Client: What is the target, and where is the site?

Consultant: It is the bacterial enamine deaminase RidA. The site spans a helical surface rich in arginine, a loop and neighbouring strands.

Client: Here are the sequences.

Target: MYLAGQTALDAEGRIVPGDVVAQFERALSNLLTALRAAGGEPAQLATLTIYIVDMDDYRAHAREIGAVWRRLAGTRYPATSAVGVARLWDAEALVELQGTAVLPA

Starting minibinder: MDEVYELLKNAGLTEKEIYDEDGETELYLELDINGEFSVNVNAWKDNKTGEFDFFIPVLTEDLNLSEEEIAEFQAAAEKIAIEILEAH

Consultant: All the structures and binding changes we discuss are computed, not measured.

Client: Step one mutates the binder with Tyr28Leu, Phe55Gln and Ile56Val. These strand residues touch target Ala62 and Arg63; Gly66, Trp69 and Thr80; and Tyr77, respectively. What happens?

Consultant: Predicted binding is greatly reduced, and no reliable pose emerges. Polar glutamine may be a poor substitute for a ring against tryptophan, though any of the mutations could contribute.

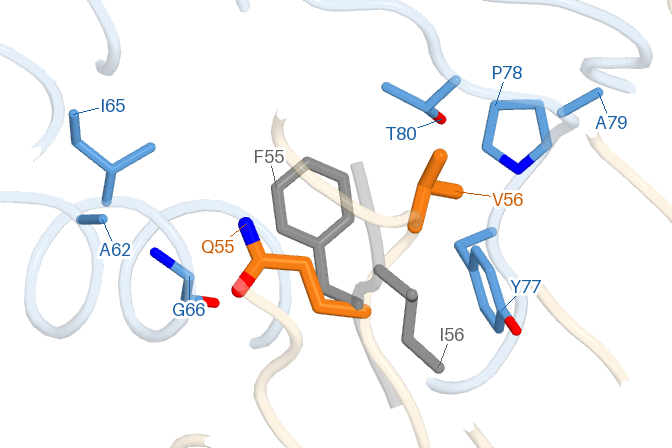
Phe55Gln and Ile56Val overlaid on the starting pose near target Gly66, Tyr77 and Thr80, with old side chains gray, new ones orange and target residues blue. These views use one predicted model apiece and draw its polar contacts as dashes; the text counts only contacts that most of the models share.

Client: Next come Glu26Gln, Tyr28Ser and Pro57Ala. Glu26 forms a salt bridge with target Arg63, which Tyr28 also touches, and Pro57 rests on target Thr80.

Consultant: Predicted binding is essentially unchanged, so the starting design remains the current lead. Gln26 and Ser28 still touch target Arg63, and Ala57 keeps the proline's contact. That salt bridge and the tyrosine ring seem dispensable here.

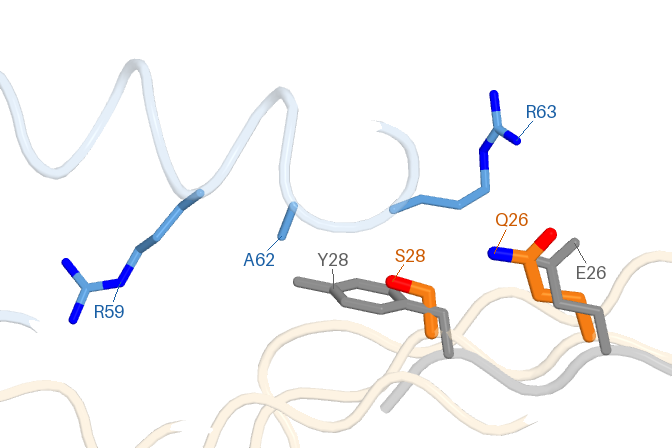
Tyr28Ser and Glu26Gln beside target Arg59, Ala62 and Arg63.

Client: What about Glu30Ala, Phe55Val and Leu63His? Besides Phe55, that changes a glutamate paired with target Arg59 and a loop leucine against target Val83.

Consultant: The variant ranks far worse, with no dependable placement. Valine is hydrophobic but perhaps too short to replace the ring; the lost charge could also matter.

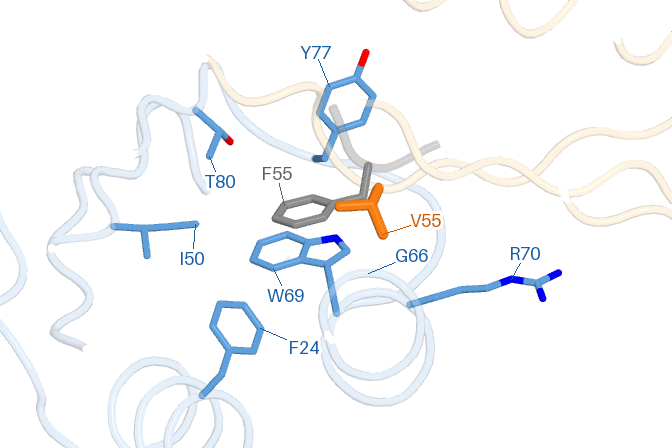
Phe55Val overlaid on the starting pose near target Gly66, Trp69 and Thr80.

Client: And Glu24Lys, Glu26Ile and Tyr28Leu? The glutamates pair with target Arg70 and Arg63, respectively, next to Tyr28 on the same strand.

Consultant: That is a large predicted loss. Leu28 keeps the tyrosine's contacts and Ile26 meets target Arg70, but Lys24 hardly reaches that arginine, which also loses its bridge to binder Asp53. Reversing a charge beside it is plausibly costly.

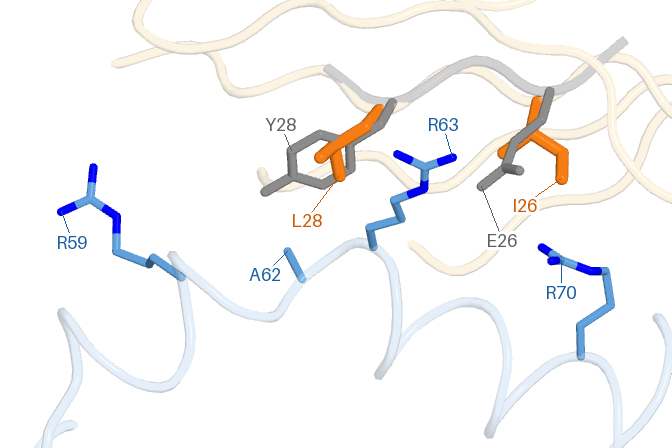
Tyr28Leu and Glu26Ile with target Ala62, Arg63 and Arg70.

Client: Step five is Leu59Ile, Glu67Gln and Gln74Leu. Leu59 nestles among target Met55, Tyr58, Arg59 and Ala82. From a binder helix, Glu67 touches target Thr47, while Gln74 touches Tyr77 and Ala79 and hydrogen-bonds to the target's Pro78 backbone.

Consultant: The set is predicted to destabilize the complex. Gln67 keeps its contact, but Ile59 reaches only target Met55, and Leu74 cannot make the hydrogen bond. Either loss might explain it.

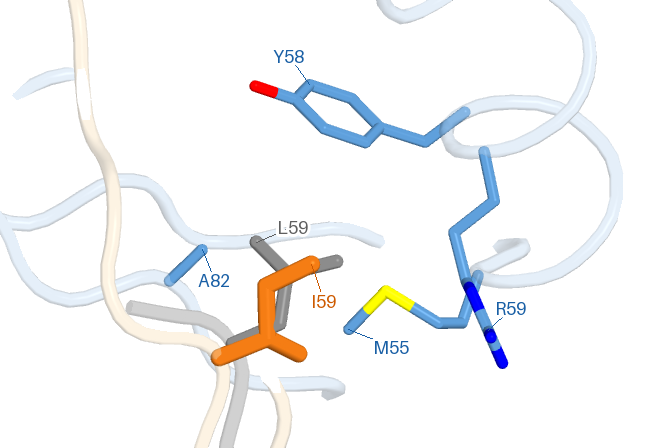
Leu59Ile among target Met55, Tyr58, Arg59 and Ala82.

Client: How do Glu30Gln, Asp53Tyr and Gln74Phe fare? The acids pair with target Arg59 and Arg70, respectively, and Gln74 bonds to the target backbone.

Consultant: By the model, this variant is much less likely to bind, and its pose is uncertain. None of the replacements can reproduce those interactions, which probably adds up.

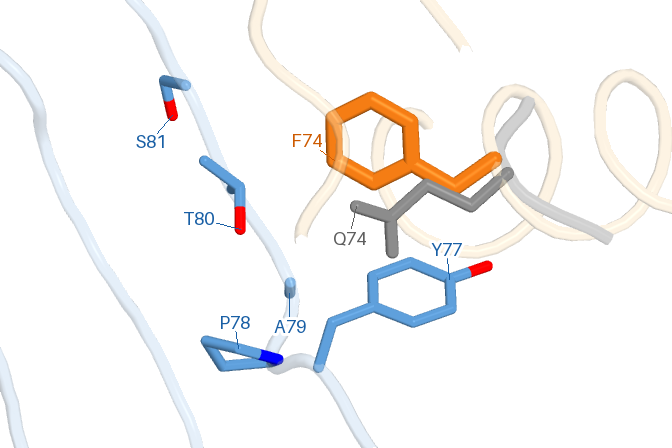
Gln74Phe overlaid on the starting pose near target Tyr77, Pro78 and Ala79.

Client: Now Trp44His, Phe55Gln and Leu63Asp. Trp44 lies over target Gly66 and Arg70, Phe55 against Trp69, and Leu63 against Val83.

Consultant: Predicted binding is sharply reduced, without a trustworthy pose. Large hydrophobic side chains all become smaller and more polar, presumably sacrificing packing.

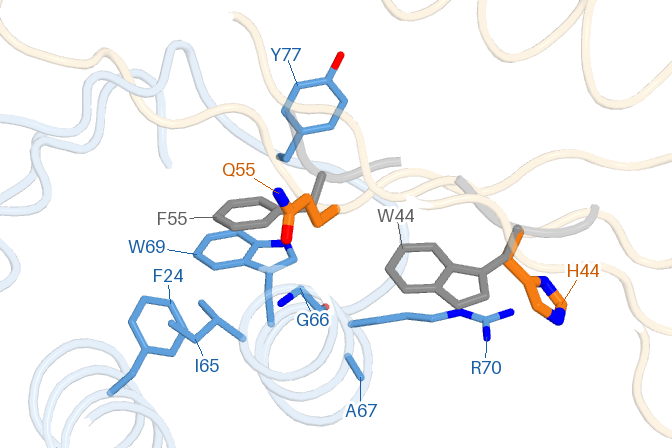
Phe55Gln and Trp44His overlaid on the starting pose near target Gly66, Trp69 and Arg70.

Client: Take Glu17Gln, Leu59Val and Ile70Arg. Glu17 grazes target Arg63, Leu59 sits by target Met55 and Tyr58, and Ile70 covers target Ala79, Thr80 and Ser81.

Consultant: It ranks worse. Gln17 stays marginal, the binder's new arginine trades packing for a hydrogen bond to target Ser81, and Val59 retains only target Met55 and Ala82. Like isoleucine, valine branches near the backbone and may lack leucine's reach.

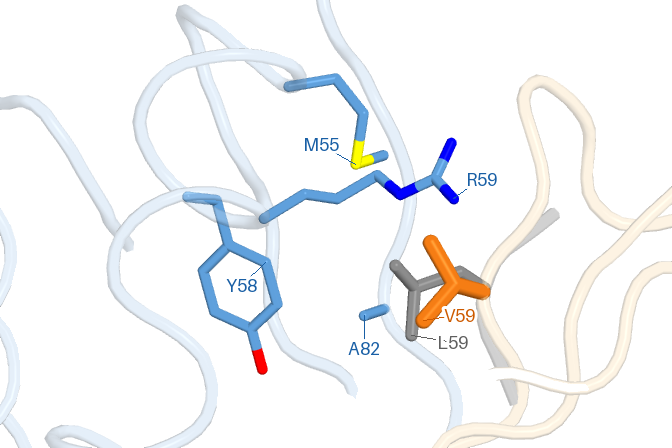
Leu59Val among target Met55, Tyr58, Arg59 and Ala82.

Client: What of Phe55Asn, Thr60Arg and Glu67Asp? Phe55 contacts target Trp69, Thr60 pairs backbones with target Ala82, and Glu67 touches target Thr47.

Consultant: A large predicted loss follows, and the model cannot place the binder confidently. Removing the ring is again a suspect, as is adding arginine near an arginine-rich site.

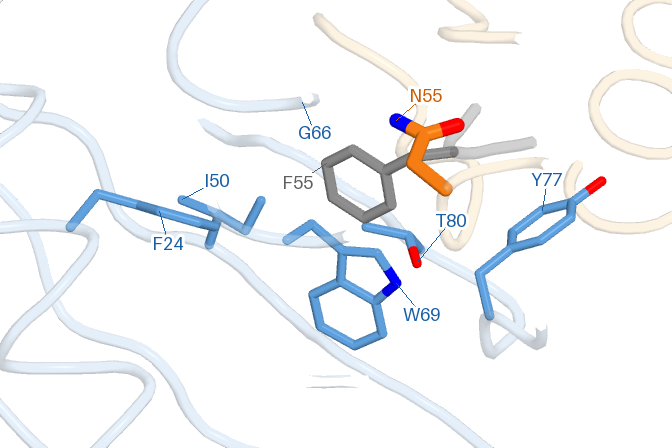
Phe55Asn overlaid on the starting pose near target Gly66, Trp69 and Thr80.

Client: Step ten brings Glu17Asp, Asn42Phe and Asp53Glu. Glu17 brushes target Arg63, Asn42 hydrogen-bonds to that residue's backbone, and Asp53 pairs with target Arg70.

Consultant: These are predicted to destabilize the complex strongly. Asp17 and Glu53 preserve the earlier contacts, while Phe42 lies on target Ala62 and Gly66 without the hydrogen bond. A bulky ring may fit badly so close to the helix.

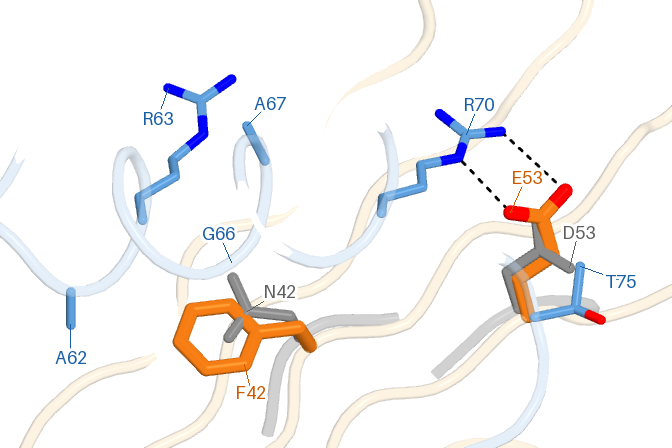
Asn42Phe and Asp53Glu with target Ala62, Gly66 and Arg70.

Client: Then Pro57Ala, Val58Ile and Phe73Tyr? Pro57 touches target Thr80, Val58 pairs backbones with target Thr80 and Ala82, and helical Phe73 has no lasting target contact.

Consultant: Predicted binding is improved, and this becomes the current lead. The mutated positions keep their contact patterns, while binder Phe55 gains target Tyr77 and binder Asn42 bonds to the target's Ala62 backbone. Replacing proline might relax the strand, but Pro57Ala and both new contacts also appear in step two without a gain, so the cause is unclear.

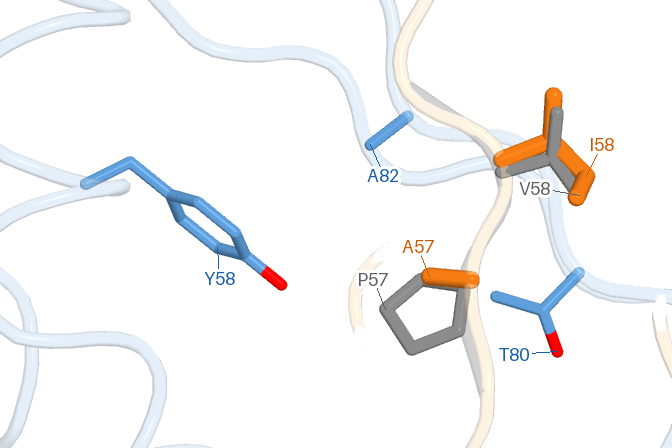
Val58Ile and Pro57Ala beside target Tyr58, Thr80 and Ala82.

Client: On that lead, consider Phe55Arg, Ala57Lys and Leu63Trp. Phe55 now touches target Leu48, Trp69, Tyr77 and Thr80; Ala57 touches Thr80; and Leu63 touches Thr49 and Val83.

Consultant: The model finds binding far less likely and offers no convincing pose. Positive charges probably suit this largely hydrophobic patch poorly, and tryptophan may crowd the loop.

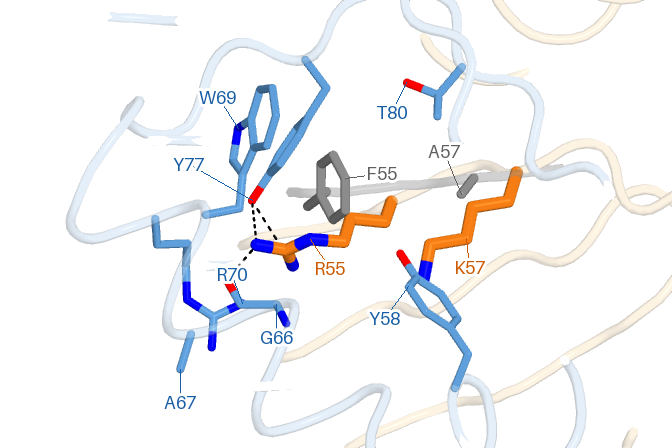
Phe55Arg and Ala57Lys overlaid on the lead's pose near target Trp69, Tyr77 and Thr80.

Client: How about Tyr28Phe, Asn42Trp and Phe54Asp? Tyr28 and Asn42 both meet target Ala62 and Arg63, and Phe54 leans on target Tyr77.

Consultant: It ranks much worse. Phe28 loses target Arg63, Trp42 keeps a hydrogen bond to the target's Ala62 backbone, and Asp54 still touches target Tyr77. Bulk at binder position 42 is again suspect, though aspartate also gives up ring-to-ring packing.

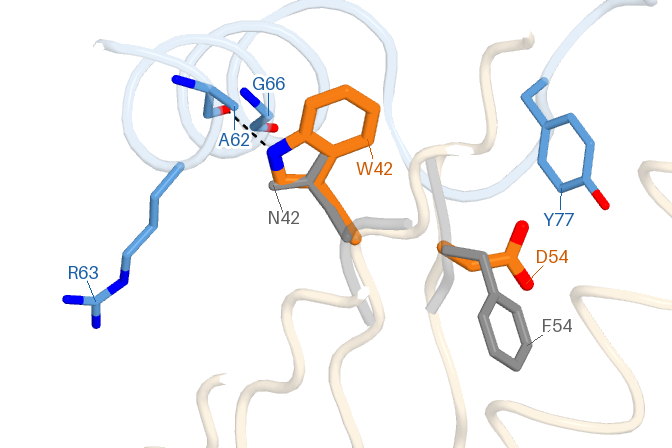
Asn42Trp and Phe54Asp with target Ala62, Arg63, Gly66 and Tyr77.

Client: Next are Tyr19Lys, Tyr28Thr and Ile58Trp. Both tyrosines contact target Arg63, and Ile58 pairs with the target strand.

Consultant: Predicted binding is heavily reduced, leaving the pose unresolved. Lysine may repel the arginine, and tryptophan could force the paired strands apart.

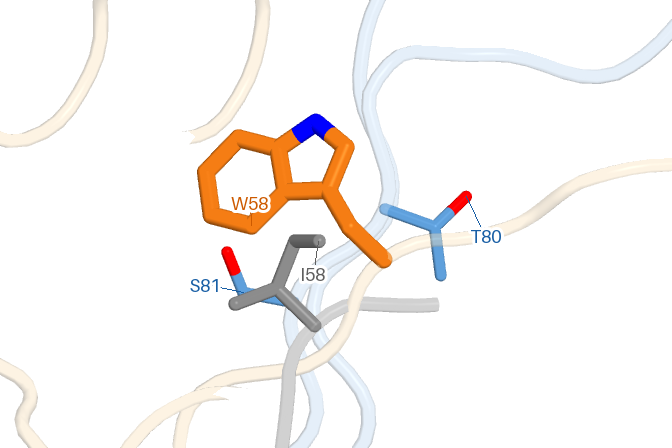
Ile58Trp overlaid on the lead's pose near target Thr80 and Ser81.

Client: And Glu24Asn, Glu30Tyr and Thr60Tyr? The glutamates bridge to target Arg70 and Arg59, respectively, and Thr60 bonds to the target's Ala82 backbone.

Consultant: This is a predicted loss. Tyr60 keeps the backbone bond and adds packing on target Ser81 and Val83, but Asn24 loses contact and Tyr30 merely rests on target Arg59. The missing salt bridges likely outweigh the added packing.

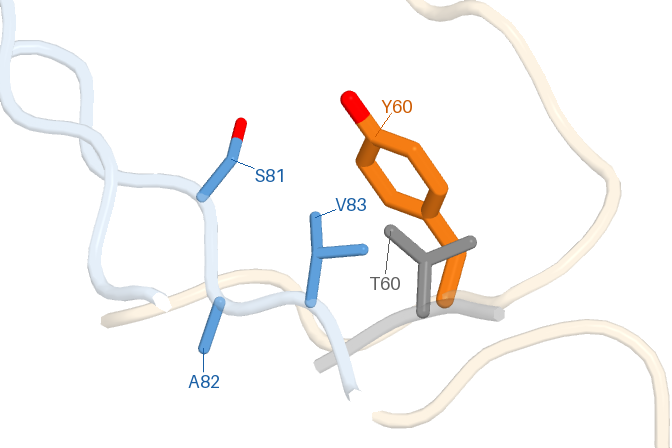
Thr60Tyr beside target Ser81, Ala82 and Val83.

Client: What happens with Glu15Asp, Glu26Val and Glu61Asp? Glu15 has no stable target contact, Glu26 pairs with target Arg63, and Glu61, in a loop, skims target Val83.

Consultant: They are predicted to stabilize the complex, giving a new current lead. Val26 leaves the interface, but binder Asp15 and Glu17 now both form salt bridges with target Arg63. Asp61 only brushes target Val83 and Gly84. The arginine's new partners may explain the gain, though no mutation is isolated.

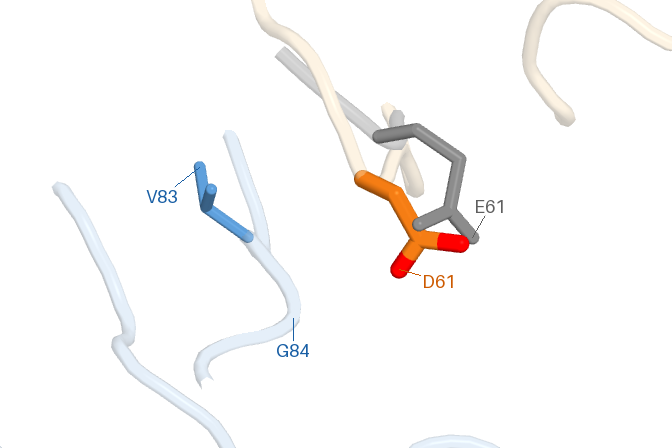
Glu61Asp near target Val83 and Gly84.

Client: Now Glu3Ala, Glu68Ala and Ile80Val, all in binder helices and without persistent target contacts?

Consultant: Predicted binding is about the same, so the lead stands. The replacements also stay clear of the target, which probably explains it.

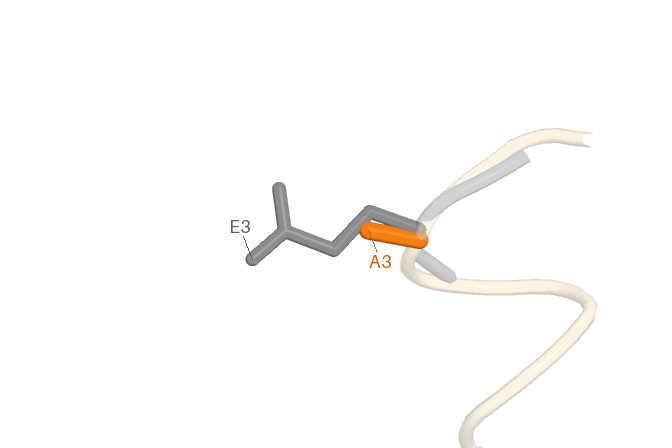
Glu3Ala, with no target residue close enough to be drawn.

Client: Which design is best overall?

Consultant: The one from step sixteen, carrying Pro57Ala, Val58Ile, Phe73Tyr, Glu15Asp, Glu26Val and Glu61Asp. It ranks far better than the start, with a confidently predicted interface.

Final minibinder: MDEVYELLKNAGLTDKEIYDEDGETVLYLELDINGEFSVNVNAWKDNKTGEFDFFIAILTDDLNLSEEEIAEYQAAAEKIAIEILEAH

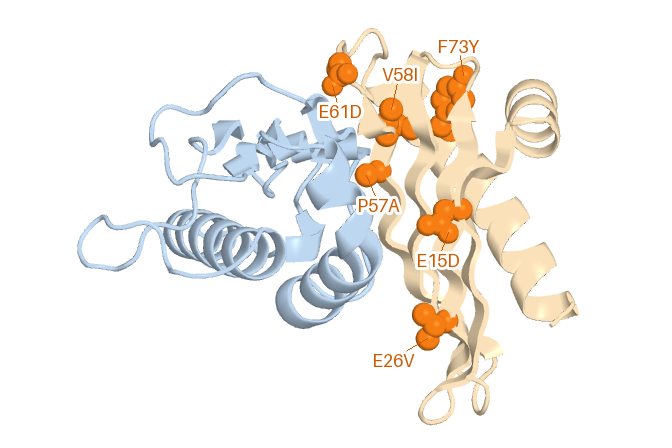
The whole final complex, with the target pale blue, the binder pale orange and side chains that differ from the start as orange spheres.

Client: So what does this target want from a binder?

Consultant: The predictions favor a strand whose backbone, at binder Ile58 and Thr60, pairs with target Thr80, Ala82 and Gly84. Around it they favor hydrophobic packing: Phe55 against target Leu48, Trp69 and Tyr77, Leu59 reaching target Met55 and Tyr58, and Trp44 over target Gly66. Compact polar side chains, Asn42 and Gln74, bond to the target backbone.

They also favor acids facing the target's arginines: binder Asp15 and Glu17 for Arg63, Glu30 for Arg59, and Glu24 and Asp53 for Arg70.

The predictions argue against replacing binder Phe55, putting isoleucine or valine at 59, placing large rings at 42, or adding positive charge near the site. Since mutations always come in groups, these preferences remain inferences.